User: The target is an ArnR1-like winged helix-turn-helix domain-containing protein from Thermoplasmata.

Target sequence: MADHHVMEKPDLYVVSRLLDRLWRQNGPMLKTRLQVASNINYDVFKKYLVWMTEHGLVRIEDSDDGHERVVLTQKGEQAYAKLINWINEVIHNRAPT

Starting minibinder: DEAEELAKAIKNNTKEAKELKKEIKKSGRSTKEIDKIIKELEDVKDKFKKLAKSKSKKKKKKIEELLDEAYEILQDFFNLMLEVEDAEN

Predicted structure:
Amino acid sequence: MADHHVMEKPDLYVVSRLLDRLWRQNGPMLKTRLQVASNINYDVFKKYLVWMTEHGLVRIEDSDDGHERVVLTQKGEQAYAKLINWINEVIHNRAPT
Amino acid sequence: DEAEELAKAIKNNTKEAKELKKEIKKSGRSTKEIDKIIKELEDVKDKFKKLAKSKSKKKKKKIEELLDEAYEILQDFFNLMLEVEDAEN
């Protein structure tokens, strides 16, 4: 089995949902709030966050309040725009709730 | 008709994949992966076109099966697009 953190094929619906929440936030989003808004369990959420960070789609900010925030990068914005186009045209029937 | 609209959408995805192929050629990388994606998209598009003409009672189920197929192709396309963008930055 390949390395499950690096070689797993991400579910596009999960990626698109995470990017959508960050895009709508339009600014840093509490990591815990993002996880709740995505409606996925913590272990899965952490794997996706690592994958998205490694591919430069998001970055993590530490703040004075001791909470981590997730920030959508320019690359993440471009990926979101592409995914939304695909979801509206092809994957719409399979979109997460 | 849902199957016809999906065929049109996949045709657009195929056009985008061909544009990415141009970028891959400019970078001097192999086009084998993107060529496979383009062929798979064209095949699924044709399957949706045939399904749009079908009056089968199983049309809805076949649409779902083709969507699963298209989804897997789009995952590969998305990952390749990210790899190409990383190399350009």

Advisor: All structures and outcomes here are predictions, and none comes from measurement.

User: In the first round, what does phenylalanine in place of the binder's Glu2 do?

Advisor: It is predicted to impair binding, so the starting design stays. The mutation trades a charge for an aromatic ring at the start of helix 1. Neither version can be placed reliably on the target, so contacts offer no explanation.

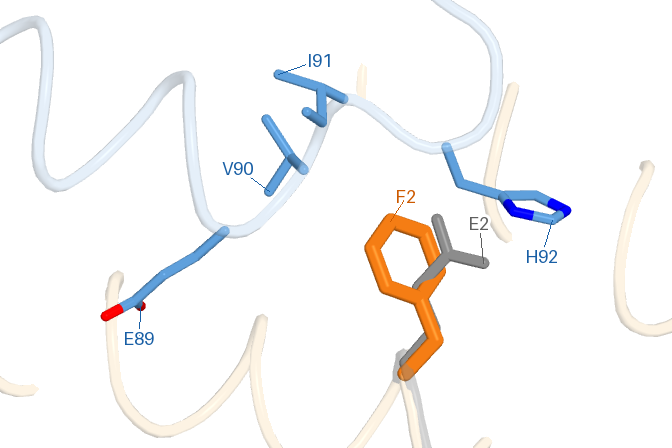
Phenylalanine (orange) in place of Glu2 (gray), with target Glu89 to His92 (blue) and the old binder laid onto the new pose. Each close-up shows one of several predicted models, with close polar atoms joined by dashes; some don't hold up in repeat predictions, and the text doesn't count them.

User: What about tryptophan in place of Met81?

Advisor: This is predicted to improve binding and is carried forward. The binder now takes a defined position, with Trp81 on helix 3 resting against the target's Gln78, Ala79 and Lys82. The broad ring probably suits the shallow surface formed by a small alanine and the carbon chains of its neighbours.

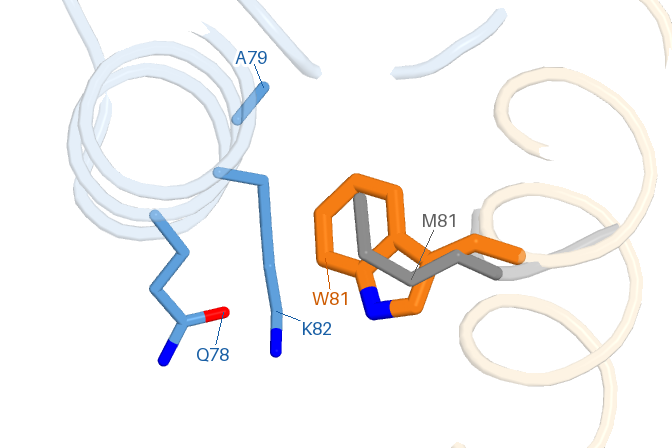
Tryptophan in place of Met81, with target Gln78, Ala79 and Lys82.

User: And asparagine in place of Phe78?

Advisor: The mutation is predicted to impair binding greatly and is dropped. The binder's Phe78, on helix 3, sits among the target's Leu12, Ala79, Leu83 and Ile87, whereas the variant has no dependable placement. A small polar amide is likely a poor filling for such a hydrophobic patch.

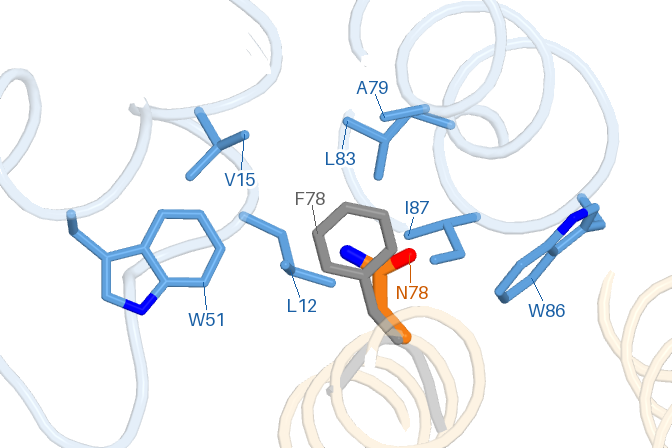
Asparagine in place of Phe78, laid onto the earlier pose, with target residues including Leu12, Ala79, Leu83 and Ile87.

User: How does aspartate in place of Ser30 fare, together with methionine in place of Trp81?

Advisor: The pair is predicted to impair binding, and neither is kept. Ser30 lies in a binder loop with no lasting target contact, while methionine removes the ring lying against the target's helix. The docking becomes uncertain again. Losing tryptophan is the likelier cause, though aspartate is not tested alone.

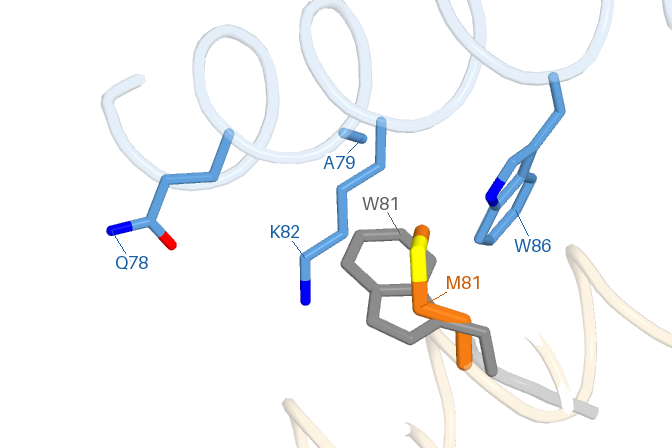
Methionine in place of Trp81, with target Gln78, Ala79, Lys82 and Trp86.

User: What happens with glutamine in place of Trp81?

Advisor: Glutamine is predicted to impair binding, so tryptophan stays. The packing against the target's Gln78, Ala79 and Lys82 gives way to an unsettled complex. Glutamine is flexible and polar, and presumably cannot supply the same flat surface.

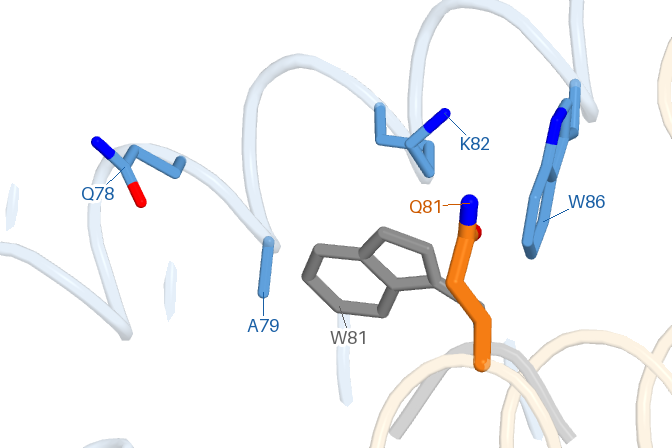
Glutamine in place of Trp81, with target Gln78, Ala79, Lys82 and Trp86.

User: Suppose lysine in place of Asn12 accompanies glutamine in place of Trp81?

Advisor: Together they are predicted to impair binding and are discarded. Asn12, on helix 1, only grazes the target's Glu89, and the variant finds no clear position. Glutamine is already unfavourable alone, and a lysine near that acidic residue does not rescue it.

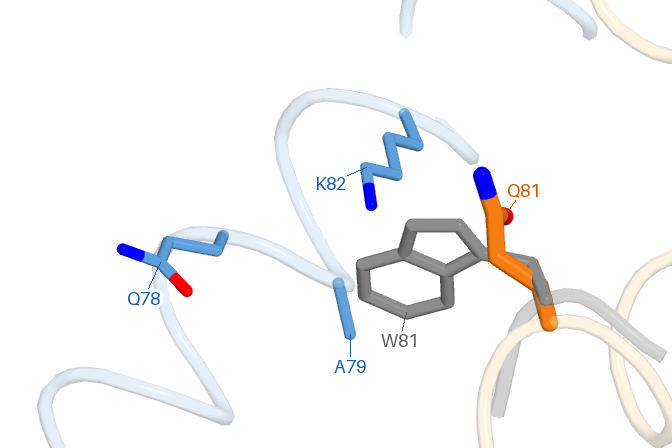
Glutamine in place of Trp81, with target Gln78, Ala79 and Lys82.

User: What of valine in place of Thr14 with serine in place of Glu72?

Advisor: This round is predicted to improve binding, and both mutations enter the best design so far. Position 14, on helix 1, makes no consistent target contact with either side chain. On helix 3, Glu72's salt bridge to the target's Lys9 becomes a hydrogen bond from serine. That exchange does not obviously explain the gain, and neither mutation can be credited separately.

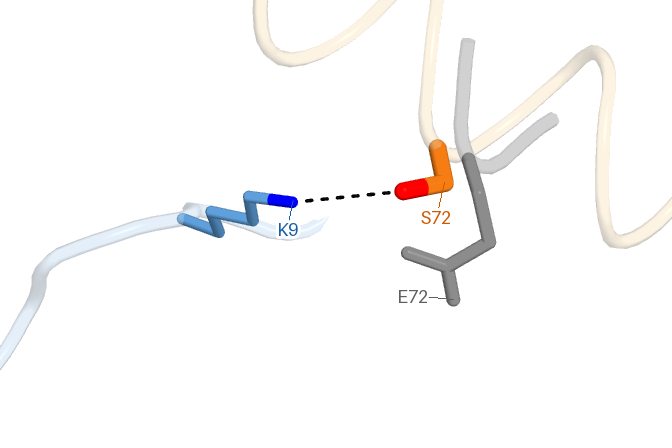
Serine in place of Glu72, with target Lys9.

User: How about lysine in place of Glu2 and isoleucine in place of Trp81?

Advisor: These are predicted to impair binding severely, so both are left behind. Glu2 only brushes the target's Asn93, whereas Trp81 covers the patch around its Ala79. With both replaced, the binder has no trustworthy placement. The missing ring is a plausible contributor, but this round cannot divide the blame.

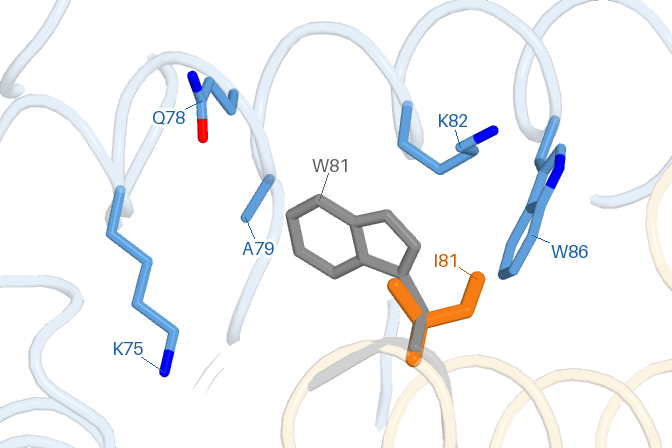
Isoleucine in place of Trp81, with target Lys75, Gln78, Ala79, Lys82 and Trp86.

User: What follows from tyrosine in place of Asp76 and tryptophan in place of Leu82?

Advisor: The combination is predicted to impair binding sharply and is dropped. On helix 3, Asp76 forms a salt bridge with the target's Lys9, and Leu82 leans on its Trp51. The variant no longer docks convincingly. Losing the charge pair, crowding Trp51, or both could be responsible.

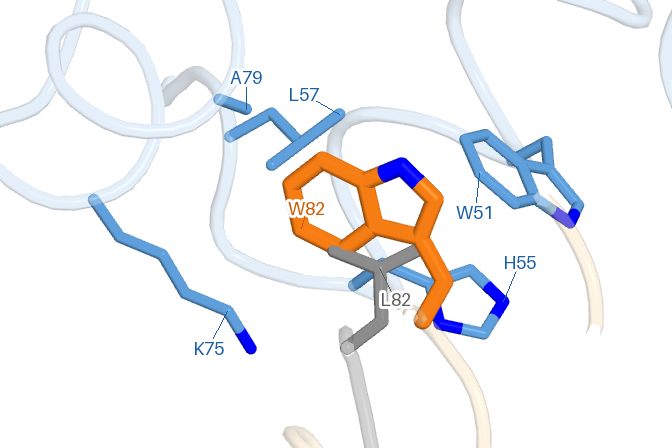
Tryptophan in place of Leu82, with target Trp51, His55, Leu57, Lys75 and Ala79.

User: And isoleucine in place of Trp81 by itself?

Advisor: It is predicted to impair binding, though less than when paired with Lys2, and tryptophan remains. Isoleucine touches the target's Lys82 and Trp86 but gives up Gln78 and Ala79. Elsewhere, the binder's Glu16, Phe78 and Leu82 gain contacts with the target's Trp86, Trp51 and Leu57 respectively, without making up the loss. Since methionine and glutamine also fall short, ring shape seems to matter beyond hydrophobicity.

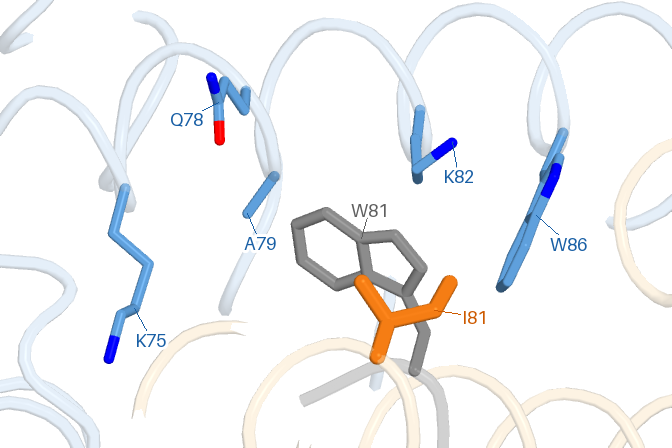
Isoleucine in place of Trp81, with target Lys75, Gln78, Ala79, Lys82 and Trp86.

User: What does valine in place of Asn79 do?

Advisor: Valine is predicted to improve binding greatly and joins the best design so far. This helix 3 position exchanges a hydrogen bond to the backbone of the target's Glu8 for packing against Pro10. A compact nonpolar group plausibly suits the proline ring and costs less to remove from water than an amide.

The binder's Glu16 also trades a salt bridge with the target's Lys82 for a hydrogen bond to Trp86, while Phe78 and Leu82 reach the target's Trp51 and Leu57. The same new contacts appear in the previous round, so they are unlikely to explain the gain alone.

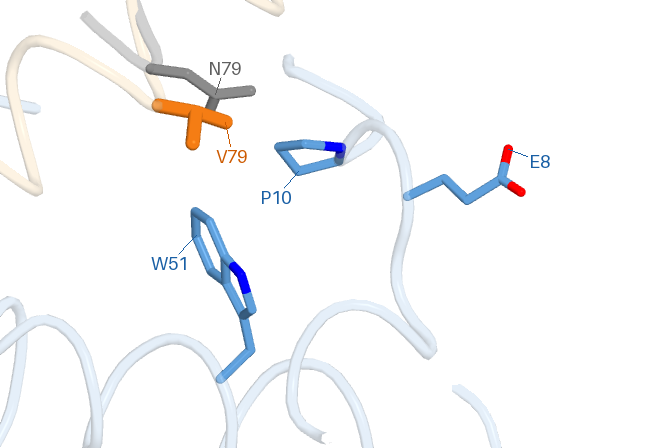
Valine in place of Asn79, with target Glu8, Pro10 and Trp51.

User: How does leucine in place of Phe77 compare?

Advisor: Relative to the best design so far, it is predicted to impair binding and is not kept. Both side chains reach from helix 3 to the target's Trp86, but the larger aromatic one probably fits that ring better. The binder's Glu16 also switches from Trp86 back to the target's Lys82.

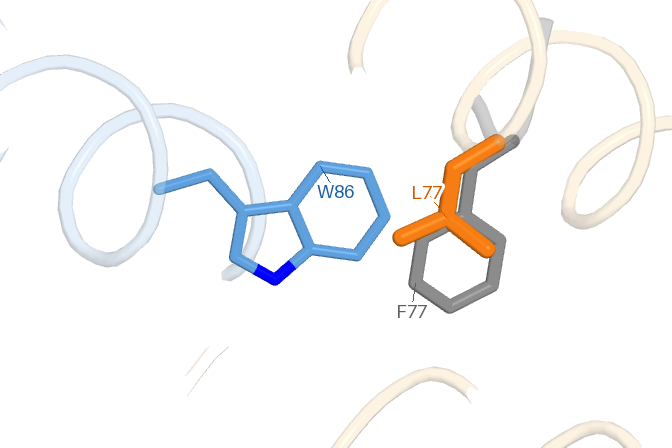
Leucine in place of Phe77, with target Trp86.

User: What about glutamine in place of Glu64?

Advisor: This mutation is predicted to improve binding and is retained. Glu64, on helix 3, has no stable partner on the target. Glutamine hydrogen bonds to the backbone of the target's Asn93 and Ala95 and lies against Arg94, while the binder's Leu67 gains contact with Asn93. A likely reason is that an amide can donate hydrogen bonds to backbone carbonyls, which a carboxylate cannot.

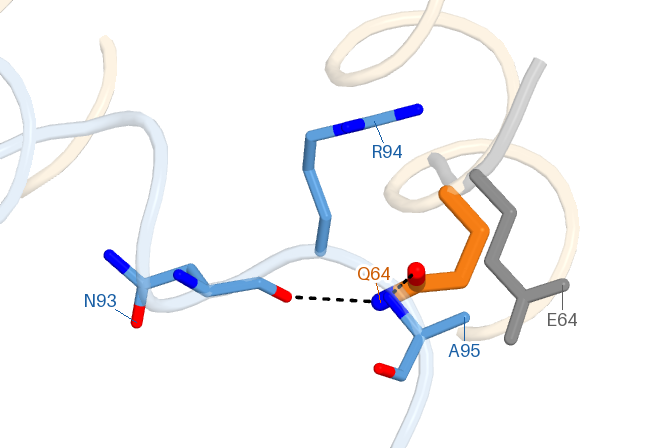
Glutamine in place of Glu64, with target Asn93, Arg94 and Ala95.

User: And tyrosine in place of Ala9?

Advisor: Tyrosine is predicted to impair binding by a wide margin, so alanine stays. Ala9, on helix 1, rests against the target's Glu89. Tyrosine hydrogen bonds to the target's backbone from Asn85 to Glu89 and presses on Trp86, Ile87, Glu89 and Val90. Although other contacts form too, the binder's Ile10 loses the target's Val90, and Tyr71 and Leu74 lose its Ile91. The bulky ring may wedge the neighbouring hydrophobic surfaces apart.

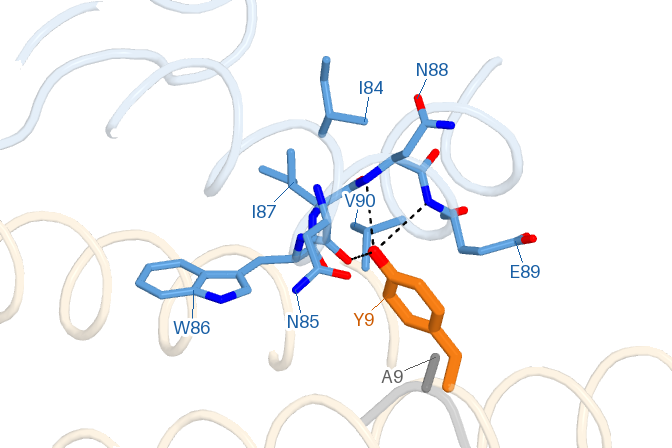
Tyrosine in place of Ala9, with target Ile84 to Val90.

User: What comes of leucine in place of Glu2 plus lysine in place of Glu5?

Advisor: Jointly they are predicted to improve binding, and both are carried forward. The contacts of these helix 1 residues do not explain it: position 2 still skims the target's Asn93, and position 5 still has no regular partner. Reduced negative charge might help, but the individual effects are unknown.

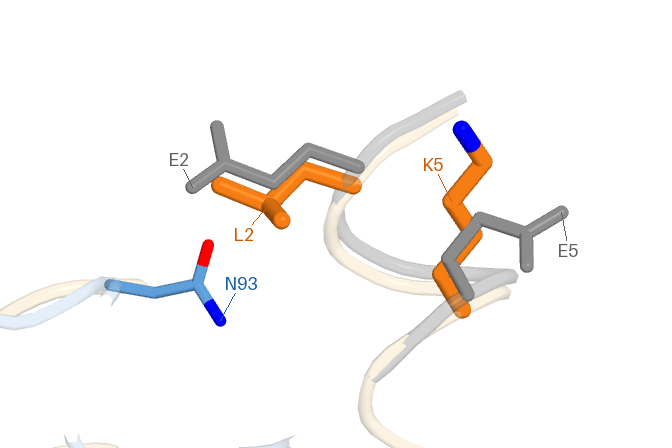
Leucine in place of Glu2 and lysine in place of Glu5, with target Asn93.

User: How about phenylalanine in place of Leu74 and alanine in place of Glu83?

Advisor: This helix 3 pair is predicted to impair binding heavily and is rejected. Leu74 nestles against the target's Trp86 and Ile91; phenylalanine keeps Trp86 but leaves Ile91 for Leu12 and Leu83. Alanine loses Glu83's faint contact with the target's His55. Some contacts form elsewhere, but the binder's Glu16 loses Trp86, Leu6 loses Asn93, and Gln64 loses its bond to the Asn93 backbone. The larger ring may shift the interface, though neither mutation is isolated.

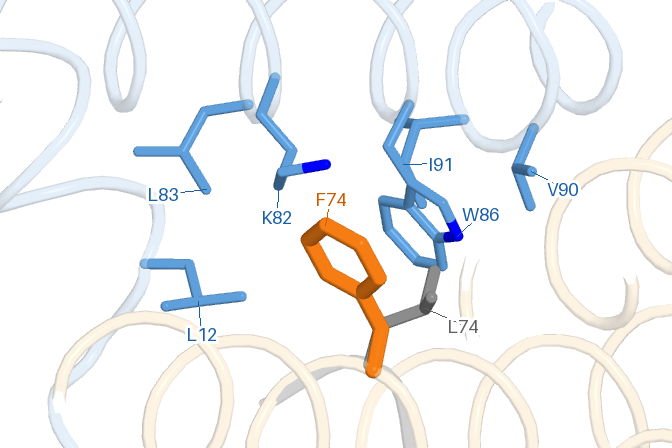
Phenylalanine in place of Leu74, with target residues including Leu12, Leu83, Trp86 and Ile91.

User: What does lysine in place of Leu6 do?

Advisor: Predicted binding is essentially unchanged, so leucine stays. From helix 1, Leu6 lies against the target's Val90 and Asn93. Lysine still touches Val90 and hydrogen bonds to the backbone of Glu89, Val90 and His92. Meanwhile, the binder's Leu74 gains Val90, and Gln64 still bonds to the target's Asn93 but loses its backbone bonds and Arg94 packing. Gains and losses seem to cancel.

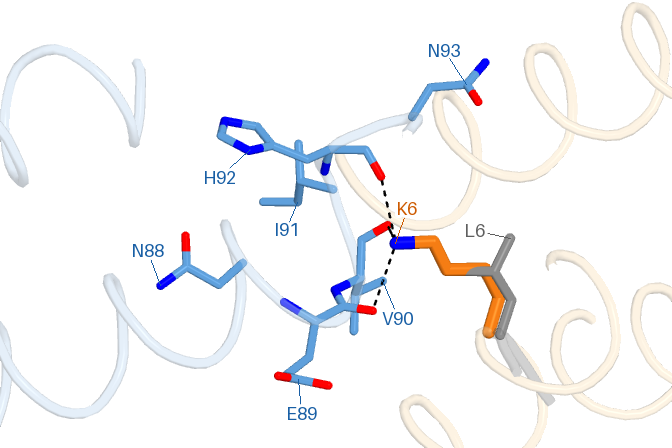
Lysine in place of Leu6, with target Asn88 to Asn93.

User: Which design is best overall?

Advisor: It carries Leu2, Lys5, Val14, Gln64, Ser72, Val79 and Trp81. Together these are predicted to improve binding greatly over the start, with a confidently modelled interface.

Final sequence: DLAEKLAKAIKNNVKEAKELKKEIKKSGRSTKEIDKIIKELEDVKDKFKKLAKSKSKKKKKKIQELLDEAYSILQDFFVLWLEVEDAEN

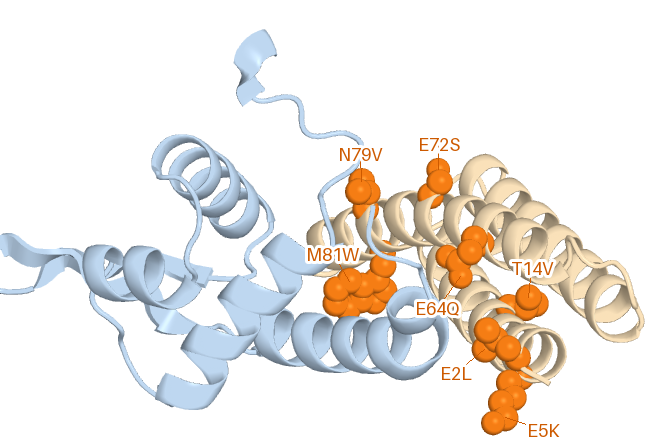
The final complex, with the target pale blue, the binder pale orange and side chains that differ from the start as orange spheres.

User: What does this target want from a binder?

Advisor: The predictions favour a hydrophobic face on helix 3. Its aromatic residues are Phe78 against the target's Leu12, Ala79 and Leu83, Trp81 across Gln78, Ala79 and Lys82, and Phe77 on Trp86. Tyr71, never varied, meets the target's Leu12, Tyr13 and Ile91. Smaller nonpolar residues complete the face: Val79 on the target's Pro10, Leu74 on its Trp86 and Ile91, and Leu82 on its Trp51.

At the edges, the favoured design offers a neutral amide at position 64 for the target's backbone, Ser72 and Asp76 for its Lys9, and Asp68 and Asp86 for its Arg94 and Lys75. On helix 1, small alanine suits position 9, while position 6 accepts leucine or lysine.

The predictions argue against replacing the rings at positions 77, 78 and 81 with smaller side chains, and against bulk at position 9, even when it adds contacts. Enlarging Leu74 or Leu82 and removing Asp76 also look risky, though that evidence comes only from paired mutations.